Redesigning a minibinder against RsfS

The target is ribosomal silencing factor RsfS from Alphaproteobacteria.

Target sequence: MVDLVETSLDDDKAEDITVIALAGKSSIAEYMVIASGRSSRQVGAMADHLAEKLKALGLGVTVEGKAAGDWVLLDAGDVVVHLFRPEVRAFYNLEKMWGVAPPARAMAPSAGSFAPTPA

Starting binder: SDELFGKQVMILFKRDADGKLTARISIPSEKVAKIAKHAKKLAEKAIEEKGKDDLNAFLLFQFYRDANGEPKANMYSPSKGKPSETFTLAELLQ

Here is the predicted structure of the unmutated complex.
């Protein structure tokens, strides 16, 4: 399931795909997947394509937030997917809850920073 | 206390085969369980008013102290973007 999710998002040119294994951390899901889209339209398209693929596997999937397209949740049971505009991803910072650093692109610069530090 | 301030709590609602709501929580604690109970009441009320297909299944609570030092939480969901409601911590723990 996670491989299908990652492949679908990658095919749709999602940015900064992050997969978090939640075993031993939370009962929310087995995996949480977080990714960014450059526009609300791309976020919506990614959500539509992913929901179609999951439904084709016979999975119950629920979709929330698609109309606004700045934060879309897909709940496929064992995998929960969050699709964000980058600025919205930075605001909610869901990765922090699990001890995962958000991608550098989604982080707001702190006071006194002039340029991002390369990896 | 559980040191919720500056942290986030996620609640994800699922339906069982009978259509009953169950909640999955990001942090297993007594305070978060009380918050989930309150949030379940809100979800059940929304179902009565909006119908099954408009359920906000995912809730994110961000905890902070306001300018007067009072403990507060903002509640967010994907369908709303900005907080749809702000609570005192006391309200959530009733």
């Amino acid at each position: 399931m996670v491989d299908l999710v990652e492949t679908s998002l990658d095919d749709d040119k999602a940015e900064d795909i992050t997969v978090i294994a939640l075993a031993g951390k939370s009962s929310i899901a087995e995996y949480m997947v977080i990714a960014s889209g450059r526009s609300s339209r791309q976020v919506g398209a990614m959500a539509d394509h992913l929901a179609e693929k999951l439904k084709a596997l016979g999975l119950g999937v629920t979709v929330e937030g698609k109309a606004a397209g700045d934060w879309v949740l897909l709940d496929a049971g064992d995998v929960v997917v969050h699709l964000f505009r980058p600025e919205v991803r930075a605001f909610y910072n869901l990765e922090k809850m699990w001890g995962v650093a958000p991608p550098a692109r989604a982080m707001a610069p702190s006071a006194g920073s002039f340029a991002p530090t390369p990896a | 206390s559980d040191e919720l301030f500056g942290k986030q709590v996620m609640i994800l609602f699922k339906r069982d085969a009978d259509g009953k709501l169950t909640a999955r929580i990001s942090i297993p604690s007594e305070k978060v369980a009380k918050i989930a109970k309150h949030a379940k009441k809100l979800a059940e009320k929304a179902i009565e008013e909006k119908g099954k297909d408009d359920l906000n299944a995912f809730l994110l609570f961000q905890f902070y102290r306001d300018a007067n030092g009072e403990p507060k939480a903002n509640m967010y969901s994907p369908s709303k973007g900005k907080p749809s409601e702000t609570f005192t911590l006391a309200e959530l723990l009733q």

All structures and outcomes here are computed from predictions of the binding interface, not measured.

1. What does Leu55Thr do in a binder loop? By the model, the variant is about as likely to bind as the starting design, which remains the parent. Neither side chain holds a steady contact with the target. Nearby, target Glu64 trades a hydrogen bond with the backbone of binder Ala57 for one with binder Ser79.

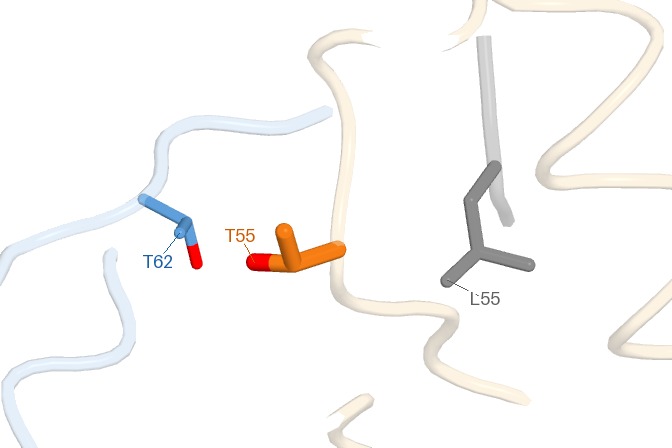
Leu55Thr near target Thr62, with the old binder overlaid on the new pose, the old side chain gray, the new one orange and the target blue. The close-ups each come from a single predicted structure, whose polar contacts are dashed; the description keeps to bonds found in a majority of the models.

2. How does Phe58Thr fare in the binder's third strand? The model finds binding more likely, and this becomes the parent. Phenylalanine lay against target Trp71, Leu73 and His82. Threonine keeps the Leu73 contact and the backbone hydrogen bond to target Glu64, and adds a side-chain bond to that glutamate. Binder Arg24 also gains a salt bridge to target Asp75 and a bond to the target's Ile28 backbone. These polar links may outweigh the lost packing.

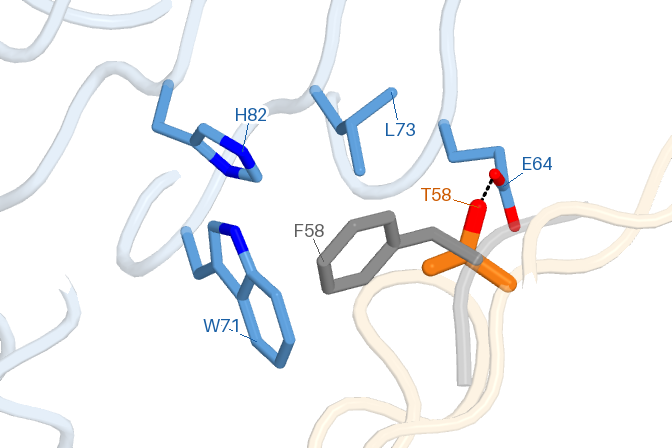
Phe58Thr with target Glu64, Trp71, Leu73 and His82.

3. What follows from Pro78Gln in a binder loop? Binding is predicted to be less likely. Proline rests against target Glu64, Trp71 and Leu73, whereas glutamine keeps only Glu64. The compact, nonpolar ring probably suits this hydrophobic patch better.

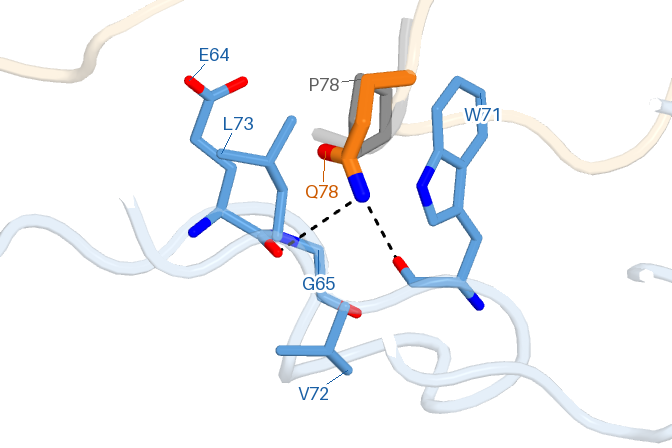
Pro78Gln with target Glu64, Trp71 and Leu73.

4. What about Ile25Lys in the binder's second strand? This variant is more likely to bind, by the model, and is carried forward. Both residues only graze target Ser26 and Ile28, so local contacts do not explain the gain. Elsewhere, binder Gln8 adds a hydrogen bond to the backbone of target Asn93.

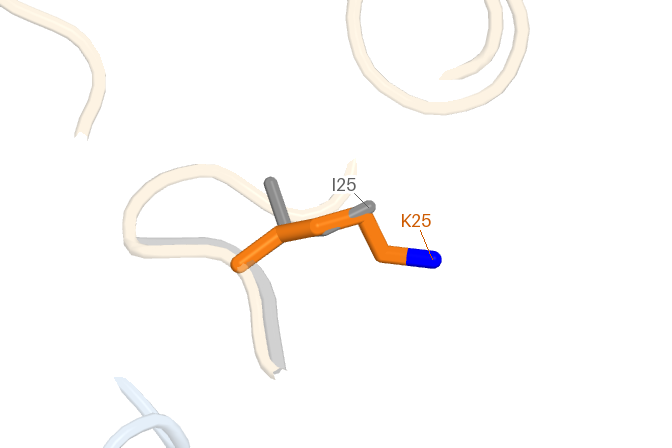
Ile25Lys, with no target residue close enough to draw.

5. How does the binder's first strand respond to Gln8His? The modelled chance of binding falls. Histidine still touches target Met97 and bonds to the target backbone at Tyr92, but no longer at Asn93. Glutamine's flexible amide may be better placed to reach both.

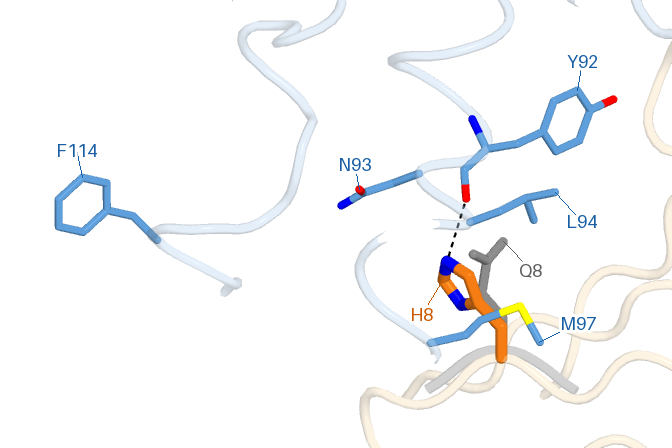
Gln8His with target Tyr92, Asn93 and Met97.

6. What happens when Gln8Tyr, Thr58Tyr and Leu60Val arrive together? The model rates binding far less likely. It cannot place the variant reliably, so the new contacts are unknown. In the parent, Gln8 and Thr58 supply hydrogen bonds, while Leu60 nestles against target Trp71, Tyr92 and Leu94. No single substitution can be blamed.

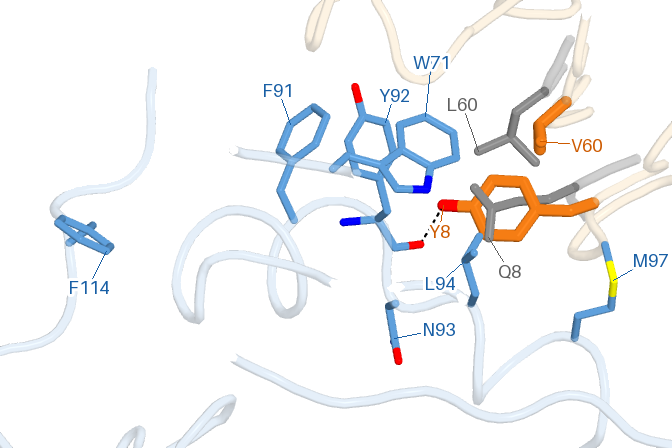
Gln8Tyr and Leu60Val with target Trp71, Tyr92, Asn93 and Leu94.

7. Where does Met10Val, in the first strand, leave the binder? It is less likely to bind, according to the model. Methionine reaches target Ile28, His82 and Leu94, while valine meets only target Met97. A short, branched side chain seems unable to span the same surface.

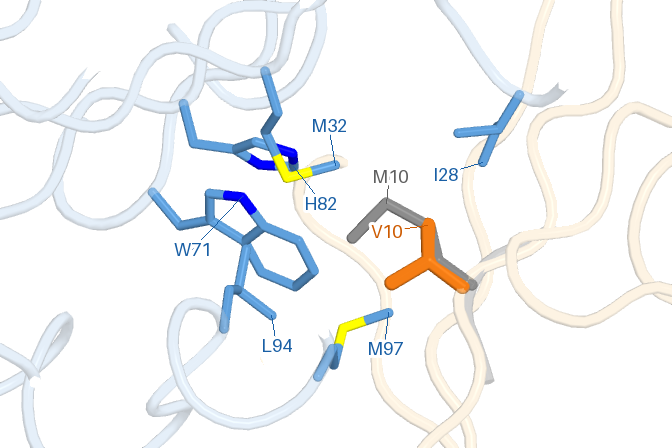
Met10Val with target Ile28, His82, Leu94 and Met97.

8. What comes of combining Gln8Asn, Met10Phe and Asn56Ser? Predicted binding becomes less likely. Phenylalanine touches more of the target, adding Met32, Trp71 and Met97 while losing Ile28. However, binder Asn8 misses the target's Asn93 backbone, binder Ser56 lets go of target Glu64, and binder Leu60 loses target Leu94. Any of these losses might offset the broader packing.

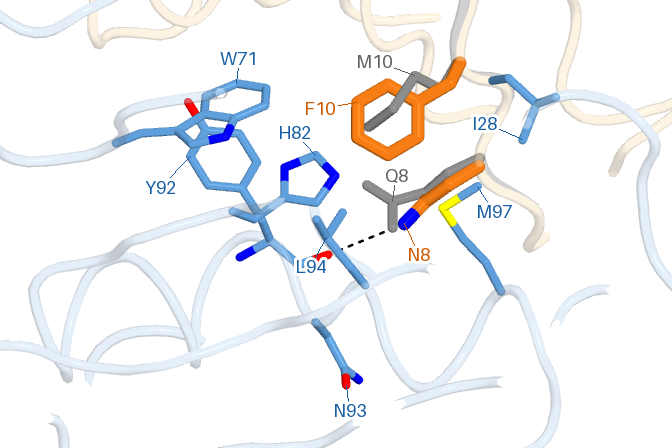
Met10Phe and Gln8Asn with target Ile28, Trp71, His82 and Asn93.

9. What is the effect of Tyr76Met in the binder's fourth strand? The model makes this variant less likely to bind. Tyrosine lies against target Phe91 and Tyr92, and methionine retains only Tyr92. A broad ring plausibly covers this aromatic pair better than a slender chain.

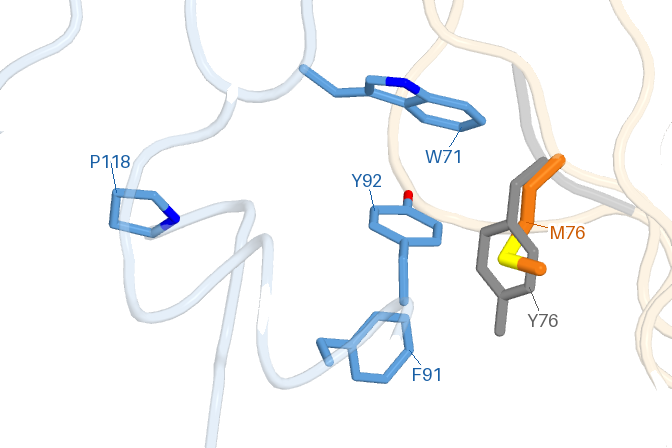
Tyr76Met with target Phe91 and Tyr92.

10. How do Gly6Pro, Gln8Asn and Tyr64Glu fare as a set? They leave binding less likely in the prediction. Binder Asn8 stays beside target Met97 but lacks glutamine's bonds to the target backbone. Binder Pro6 and Glu64 make no lasting target contact, though proline could disturb its strand. This step cannot separate those effects.

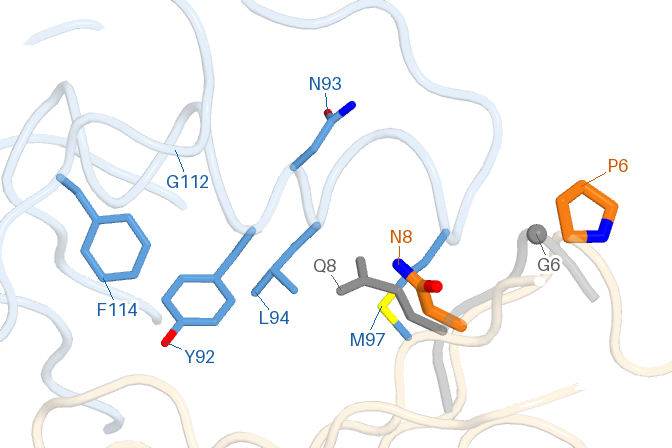
Gln8Asn and Gly6Pro with target Tyr92, Asn93 and Met97.

11. What does Gln62Val do in the binder's third strand? Binding is far less likely, by the model. Glutamine only brushes target Phe91 and Tyr92, yet the valine variant has no dependable placement on the target. So light a contact does not explain so large a loss.

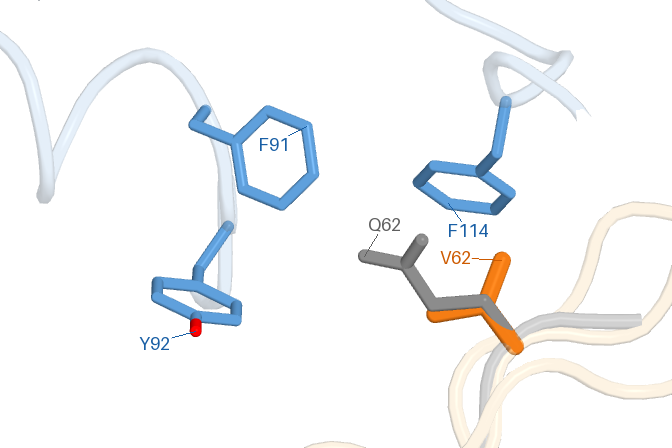
Gln62Val overlaid on the parent's pose, near target Phe91, Tyr92 and Phe114.

12. And Arg24Tyr, in the binder's second strand? The predicted likelihood of binding drops sharply. Arginine forms a salt bridge with target Asp75 and bonds to the target backbone at Ile28 and Gly77. Tyrosine hydrogen bonds to Asp75 but loses the other links, and the binder shifts. Arginine's charge and branched, hydrogen-donating tip probably anchor this region.

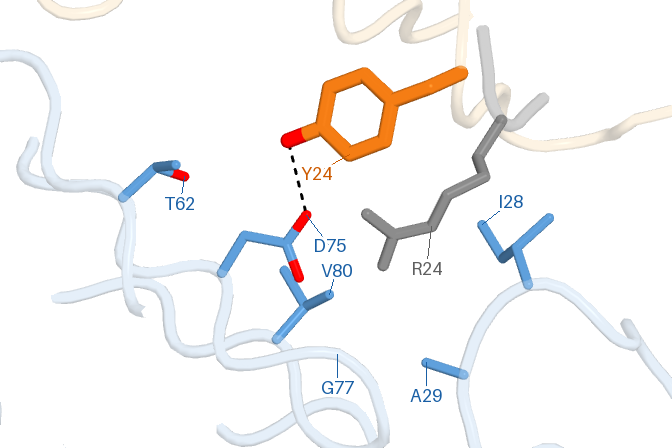
Arg24Tyr with target Ile28, Asp75 and Gly77.

13. What results from Thr58Val, Tyr64Phe and Pro78Lys together? The model judges binding less likely. Valine adds contact with target Trp71 but lacks the hydroxyl that bonded to target Glu64. Lysine forms a salt bridge with that glutamate while giving up proline's contacts with target Trp71 and Leu73. Binder Phe64 has no steady target partner. The new charge pair apparently cannot offset the combined losses.

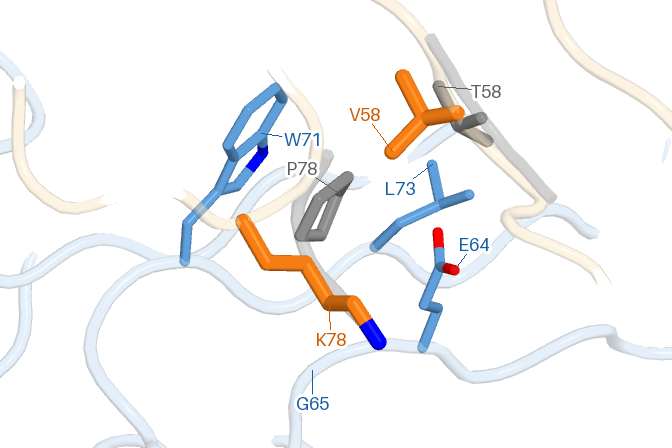
Pro78Lys and Thr58Val with target Glu64, Gly65, Trp71 and Leu73.

14. How does the binder take Met10Asp, Asn56Thr and Asn74Gln? It becomes far less likely to bind, by the model. The pose moves, aspartate loses methionine's contacts with target His82 and Leu94, and threonine loses the hydrogen bonds to target Thr62 and Glu64. Binder Gln74 makes no stable contact. Putting a charge on a largely hydrophobic surface is a plausible cause, though it is not isolated here.

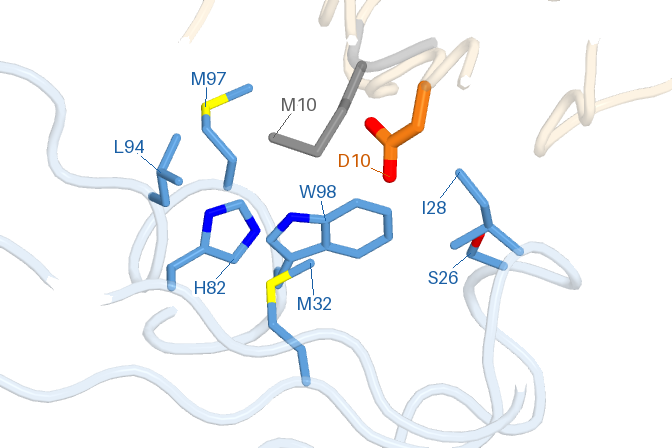
Met10Asp with target Ile28, His82 and Leu94.

15. What do Asp2Glu, Asn56Ser and Leu59Phe do jointly? The model finds the variant more likely to bind, and all three enter the parent. Binder Glu2 and Phe59 have no steady target contact. Here binder Ser56 keeps the hydrogen bonds to target Thr62 and Glu64, unlike in step 8. Binder Lys14 gains a salt bridge to target Asp75 and a bond to its backbone. That may help, but no substitution earns the credit alone.

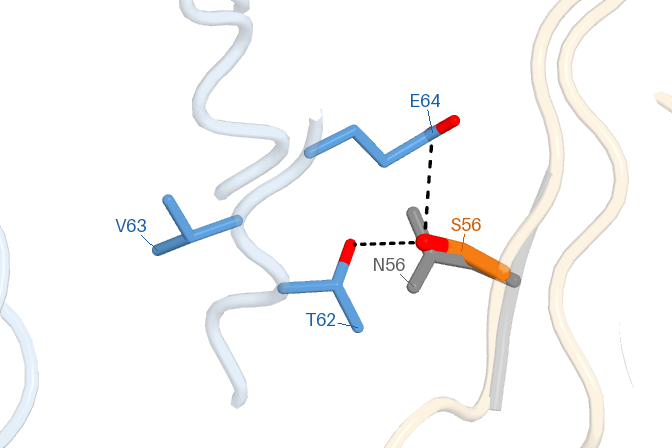
Asn56Ser with target Thr62, Val63 and Glu64.

16. What does Ala57Val bring to the binder's third strand? The predicted likelihood of binding is essentially unchanged, so the parent stays. Either residue only skims target Glu64. That glutamate gains a hydrogen bond from binder Ser79 and loses one from binder Ser56, while binder Lys14 releases the backbone of target Gly60.

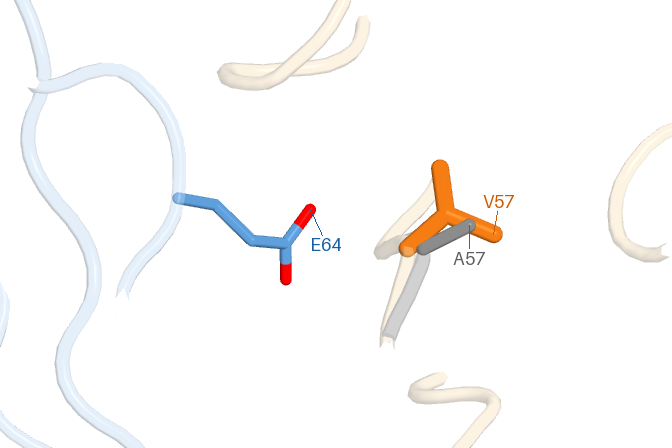
Ala57Val beside target Glu64.

The best design comes from step 15 and carries Asp2Glu, Ile25Lys, Asn56Ser, Phe58Thr and Leu59Phe. By the model, it is far more likely to bind than the start, and its interface is confidently predicted.

Final binder: SEELFGKQVMILFKRDADGKLTARKSIPSEKVAKIAKHAKKLAEKAIEEKGKDDLSATFLFQFYRDANGEPKANMYSPSKGKPSETFTLAELLQ

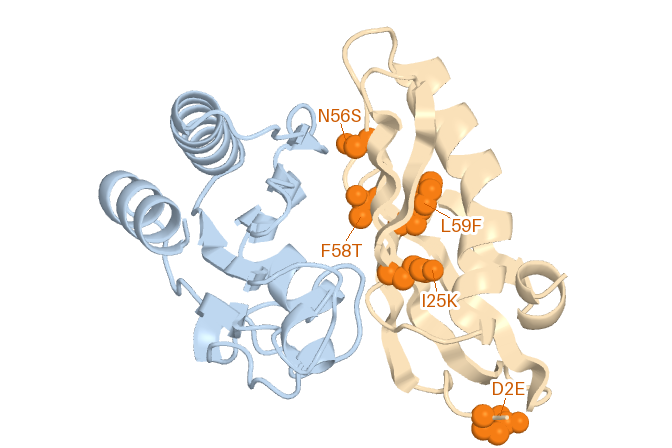
The final complex, with the target pale blue, the binder pale orange and side chains that differ from the start as orange spheres.

Against RsfS, the predictions favor hydrophobic contact combined with well-placed polar groups. The binder's nonpolar contacts come from a long, flexible Met10 against target Ile28, His82 and Leu94, an aromatic Tyr76 against target Phe91 and Tyr92, and a compact Pro78 against target Trp71 and Leu73. Binder Leu60 also covers this surface, though it is never varied alone.

For polar contacts, the predictions favor binder Gln8 reaching the target backbone at Tyr92, a small hydroxyl-bearing Thr58 beside target Glu64, and a positive Arg24 at target Asp75, supported by binder Ser56 and Lys14. They also favor binder Lys25 and Gln62, for reasons the contacts leave open. They disfavor shortening binder Met10, replacing Pro78 with a long polar chain, or trading the hydrogen-bonding side chains at binder positions 8, 24 and 58 for aromatic rings.